# Side-chain swaps in a minibinder against a MarR family regulator

The target was a MarR family transcriptional regulator from Hyphomicrobiales.

Target sequence: MRALSTRLAVQLRLDLTLHSILNVHMRDETPGSRLRQFGMMAVLIELAANGTPLTVSAVTTMTGMTRGAAELILESLEERGLIRHHWTRNSIGRGKARTYEFTV

Starting binder: MTEEEAIEWLIEAMVAEFGPDFRNLGEMFRIIIRPAKKNPKARELLLAFAKDYVEKHPTEENKKKYEELKKLLDEQ

All structures and outcomes described here were predicted by a model and were not measured.

## Trial 1: Aspartate in place of Phe49

Phe49, in the binder's third helix, lay against the target's Pro31, Gly32 and Leu35. Aspartate in its place was strongly disfavored by the calculation. The model found no reliable binding arrangement, probably because a charged group was poorly suited to this nonpolar patch.

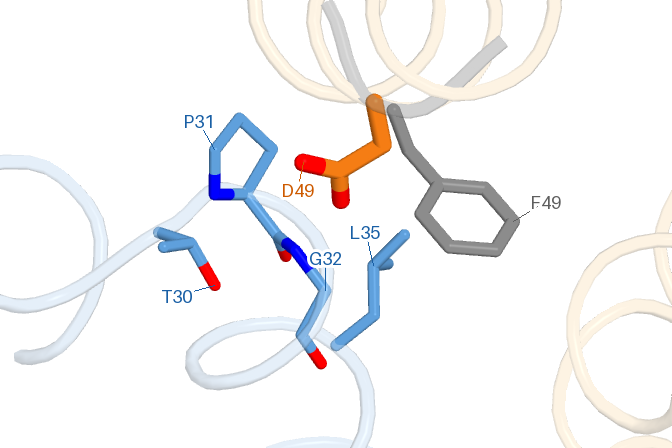
Aspartate (orange) in place of Phe49 (gray), overlaid on the earlier pose, with target Thr30, Pro31, Gly32 and Leu35 in blue. These views use one predicted model apiece and draw its polar contacts as dashes; the description keeps to bonds found in a majority of the models.

## Trial 2: Isoleucine in place of Glu27

Glu27, in the binder's second helix, had no lasting contact with the target. With isoleucine there, the design came out ahead in the prediction and became the running best.

Ile27 rested against target Thr63, and the binder shifted. Binder Asn24 moved its hydrogen bond from the backbone of target Thr63 to that of Gly64, while binder Glu17 gained one to target Thr30. Both the new nonpolar contact and the repositioning may have helped.

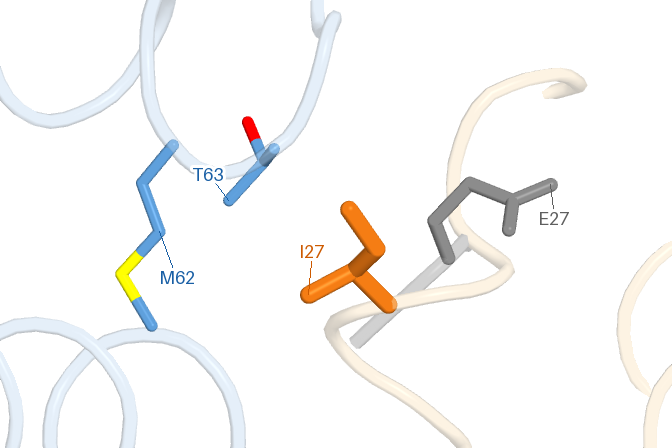
Isoleucine in place of Glu27 near target Met62 and Thr63, with the old binder overlaid on the new pose.

## Trial 3: Valine in place of Phe49

Valine replaced the binder ring that covered target Pro31, Gly32 and Leu35. The design fell far behind in the prediction, with no dependable placement on the target. Valine is uncharged, so avoiding charge was evidently not enough here; it may have given up the ring's packing with nothing to compensate.

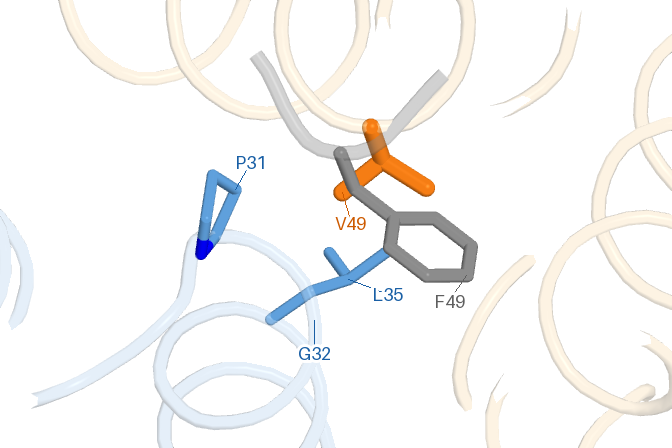
Valine in place of Phe49, with target Pro31, Gly32 and Leu35.

## Trial 4: Threonine in place of Ile31

Ile31, in the binder's second helix, touched target Ala42. The calculation strongly disfavored threonine in its place. Thr31 still reached that alanine, but binder Ile27 lost target Thr63, and binder Met28 lost target Met65. A smaller, more polar side chain probably supported the surrounding packing less well.

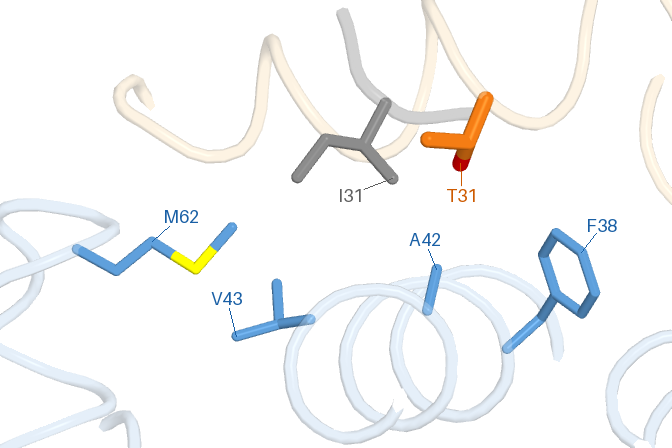
Threonine in place of Ile31, among target Phe38, Ala42, Val43 and Met62.

## Trial 5: Leucine in place of Ala48

Ala48, in the binder's third helix, only grazed target Pro31. The swap to leucine was favored by the calculation and joined Ile27 in the running best.

Leu48 also made only glancing contact with Pro31. Elsewhere, binder Ile31 gained target Val43 and Glu46, while binder Met28 lost target Met40 and Met65. The leucine's own contact did not explain the gain, which may have been indirect.

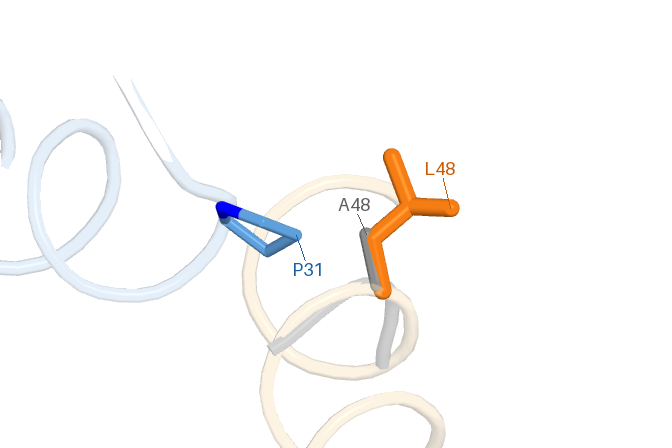
Leucine in place of Ala48, beside target Pro31.

## Trial 6: Glutamine in place of Asp52

Asp52, farther along the binder's third helix, sat against target Pro31. Glutamine in its place came out far behind in the prediction. It kept the proline contact, although binder Leu45 lost target Ile21. The shorter length or negative charge of aspartate may have mattered, but the contacts left the cause unclear.

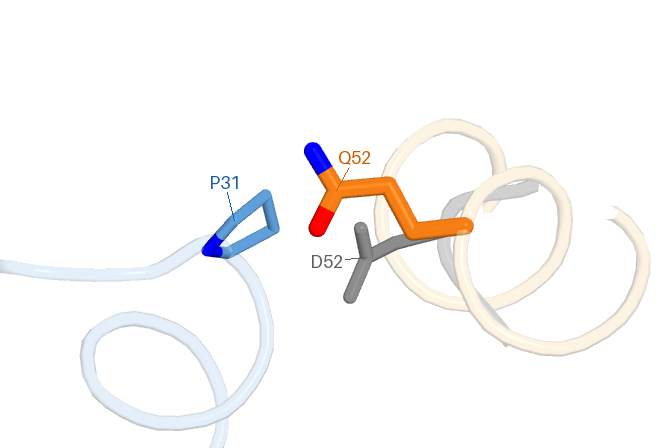
Glutamine in place of Asp52, beside target Pro31.

## Trial 7: Aspartate in place of Glu12

Glu12, in the binder's first helix, made no consistent target contact. Shortening it to aspartate left the prediction about level, and the swap was not kept. Asp12 also stayed clear of the target, though binder Ile31 lost target Glu46. Retaining the charge at a position outside the interface probably changed little.

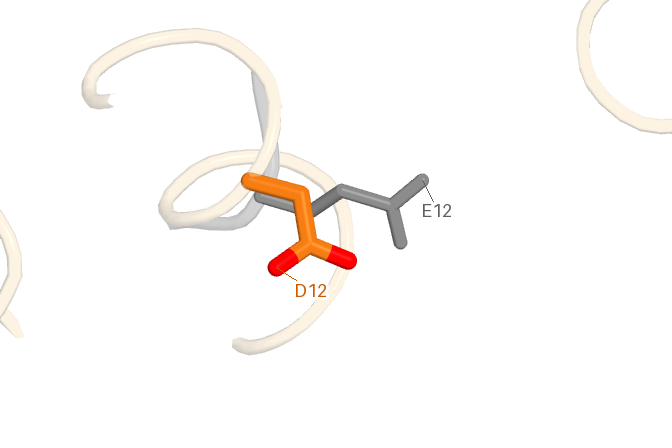
Aspartate in place of Glu12, with no target residue near enough to show.

## Trial 8: Histidine in place of Phe29

Phe29, in the binder's second helix, leaned on target Leu35. Histidine here was heavily disfavored by the calculation. His29 had no persistent target contact, and binder Met28 lost target Val43. The smaller, more polar ring was probably a poor partner for leucine's hydrocarbon side chain.

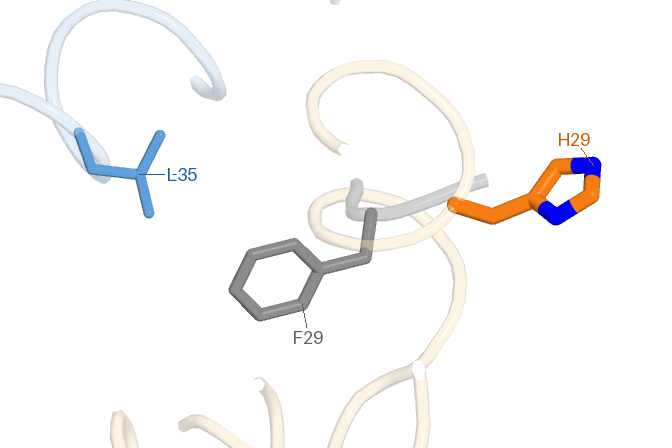
Histidine in place of Phe29, near target Leu35.

## Trial 9: Isoleucine in place of Met14

From the binder's first helix, Met14 reached target Gly32, Leu35 and Arg36. Isoleucine in its place put the design far behind in the prediction. Ile14 merely brushed Gly32 and Arg36, and binder Ile31 and Ile32 also lost contacts. Isoleucine branches close to the backbone and may have fitted poorly where the longer, flexible methionine could adapt.

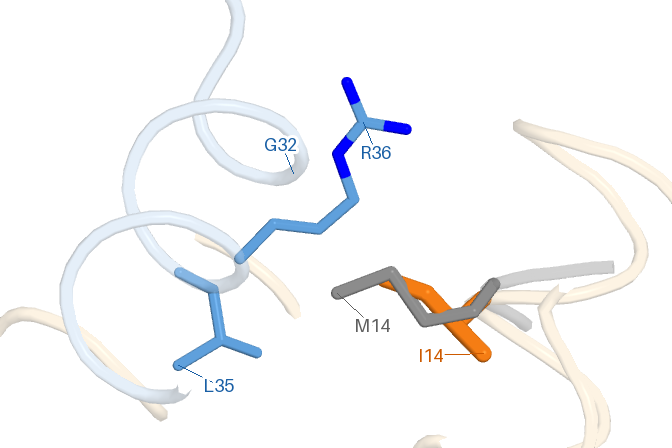
Isoleucine in place of Met14, with target Gly32, Leu35 and Arg36.

## Trial 10: Isoleucine in place of Pro35

Pro35, in the binder's second helix, touched target Leu14. The calculation favored isoleucine, which was carried into the running best alongside Ile27 and Leu48.

Ile35 packed against target Phe38 instead. It offered that ring a nonpolar partner and restored the backbone hydrogen-bond donor that proline lacks, and either change could have helped. The gain came even though binder Met14 lost its target contacts.

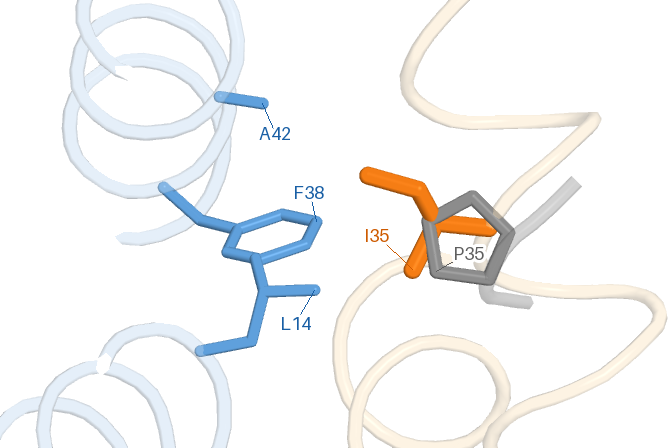
Isoleucine in place of Pro35, with target Leu14, Phe38 and Ala42.

## Trial 11: Tyrosine in place of Phe29

Tyrosine added a hydroxyl to the binder ring that met target Leu35. The calculation showed no clear preference, so phenylalanine stayed. Tyr29 held the leucine contact, and binder Arg34 formed a salt bridge with target Glu46. Unlike histidine, tyrosine retained the six-carbon ring, which was probably what this position needed.

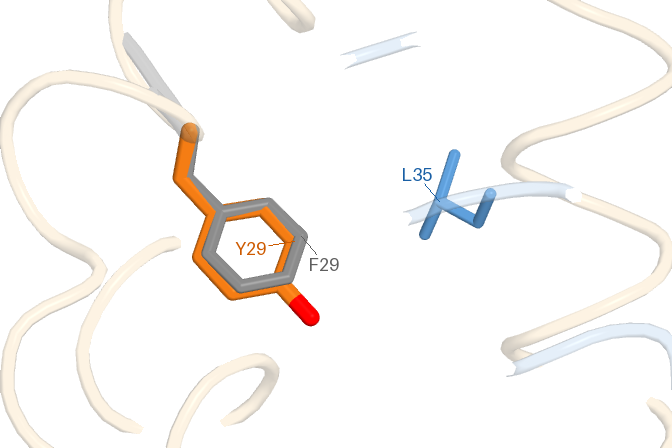
Tyrosine in place of Phe29, against target Leu35.

## Trial 12: Serine in place of Leu25

Leu25, in a binder loop, lay against target Met65. Serine in its place came out roughly even in the prediction and was not retained. Ser25 had no regular target contact, but binder Phe22 picked up Met65, perhaps making up for the missing leucine.

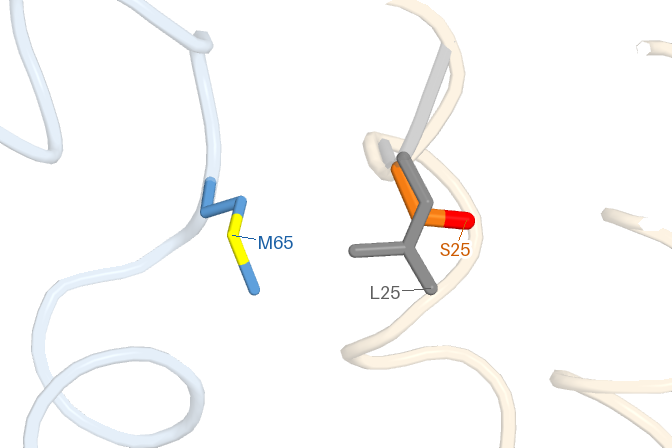
Serine in place of Leu25, near target Met65.

## Trial 13: Phenylalanine in place of Leu48

Binder Leu48 skimmed target Pro31. Phenylalanine there was neither favored nor disfavored by the calculation, and leucine remained. The ring reached target Leu22 instead. This position seemed to accept either bulky nonpolar side chain, with no clear reward for the new contact.

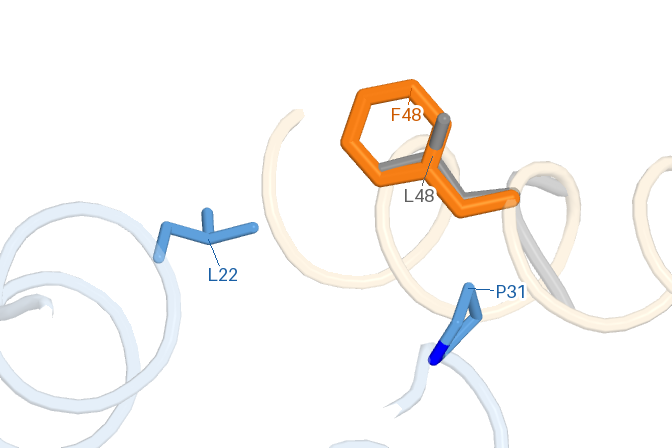
Phenylalanine in place of Leu48, with target Leu22 and Pro31.

## Trial 14: Tryptophan in place of Phe22

Phe22, in a binder loop, nestled against target Arg36, Ala69 and Ile73. With tryptophan, the prediction was essentially unchanged, and the running best stood. Trp22 kept those partners and added target Leu72, while binder Met14 regained its contacts. The site apparently had room for a larger ring, but phenylalanine already served about as well.

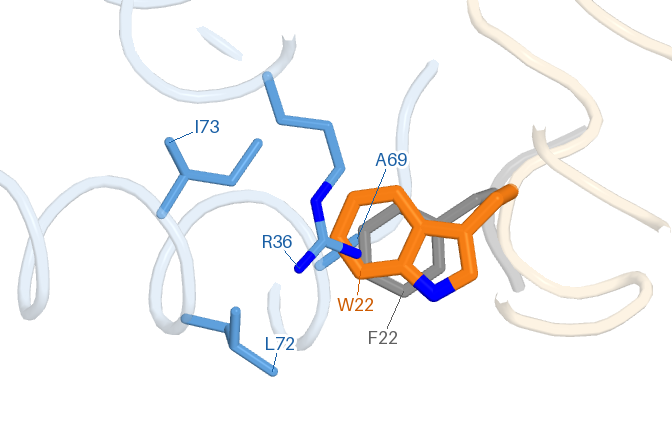
Tryptophan in place of Phe22, among target Arg36, Ala69, Leu72 and Ile73.

## Trial 15: Threonine in place of Phe49

Binder Phe49 still covered target Pro31, Gly32 and Leu35. Threonine in its place came out about level in the prediction and was not carried forward.

Thr49 kept these contacts and hydrogen-bonded to the backbone of Pro31. Valine, of similar shape, could not make that bond, which may explain their different outcomes. However, the binder had acquired Leu48 and Ile35 since the valine trial, and these may have made the ring less essential.

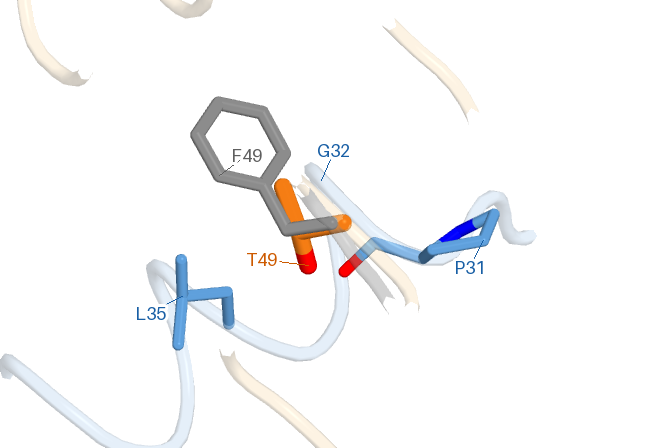
Threonine in place of Phe49, with target Pro31, Gly32 and Leu35.

## Trial 16: Tryptophan in place of Leu45

Leu45, in the binder's third helix, sat among target Ile21, Leu22, Arg34, Leu35 and Phe38. Tryptophan was disfavored by the calculation, leaving the running best unchanged. Trp45 retained only Leu22 and Arg34, and binder Lys41 lost target Leu18. The rigid double ring was probably too bulky to settle where leucine had fitted.

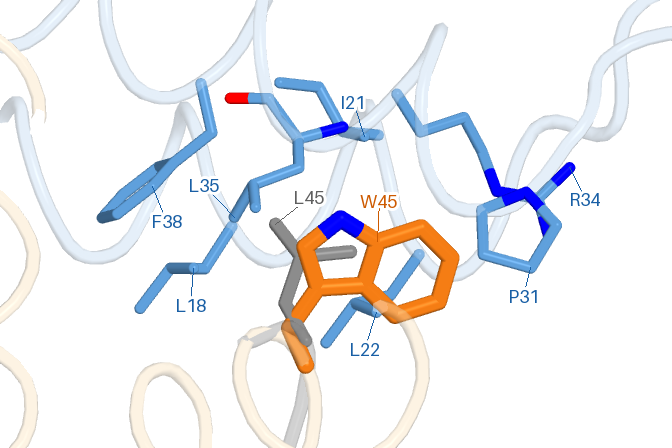
Tryptophan in place of Leu45, with target Leu18, Ile21, Leu22, Pro31, Arg34, Leu35 and Phe38.

## The final design

The best design overall carried isoleucine in place of Glu27 and of Pro35, and leucine in place of Ala48. It came out far ahead of the starting binder in the prediction, with a confidently modelled interface.

Final binder: MTEEEAIEWLIEAMVAEFGPDFRNLGIMFRIIIRIAKKNPKARELLLLFAKDYVEKHPTEENKKKYEELKKLLDEQ

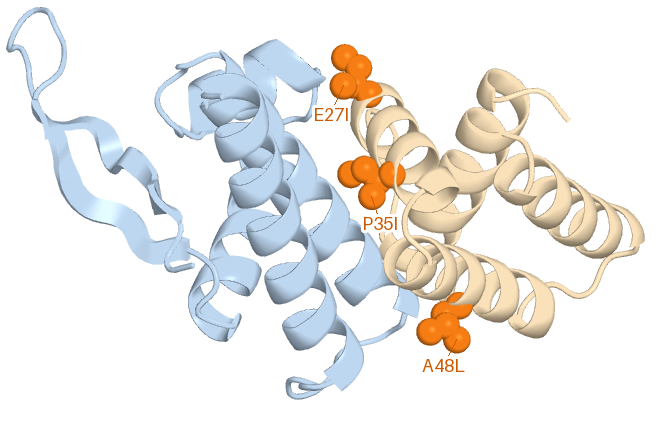
The final complex, with the target pale blue, the binder pale orange and the changed side chains as orange spheres.

## What the predictions favored against this target

The predictions favored nonpolar packing around target Leu35 and Phe38, supplied by binder Phe29, Ile32, Ile35, Leu45, Leu46 and Phe49. Position 29 suited phenylalanine or tyrosine, and position 45 preferred leucine to tryptophan. Position 49, over target Pro31 and Gly32, suited phenylalanine or, in the later design, a hydrogen-bonding threonine.

Near target Met62 and Thr63, the calculation preferred isoleucine to glutamate at binder position 27, with Met28 and Ile31 packing nearby. Either aromatic ring tried at position 22 served against target Arg36, Ala69 and Ile73, and either bulky nonpolar residue served at 48. Binder positions 12 and 25 tolerated the swaps tried.

The swaps to avoid most, according to the predictions, were aspartate or valine at binder position 49, histidine at 29, threonine at 31, isoleucine at 14 and glutamine at 52. Added bulk and extra contacts were not reliably rewarded; the calculation appeared to favor side chains that matched the local shape and polarity of the target.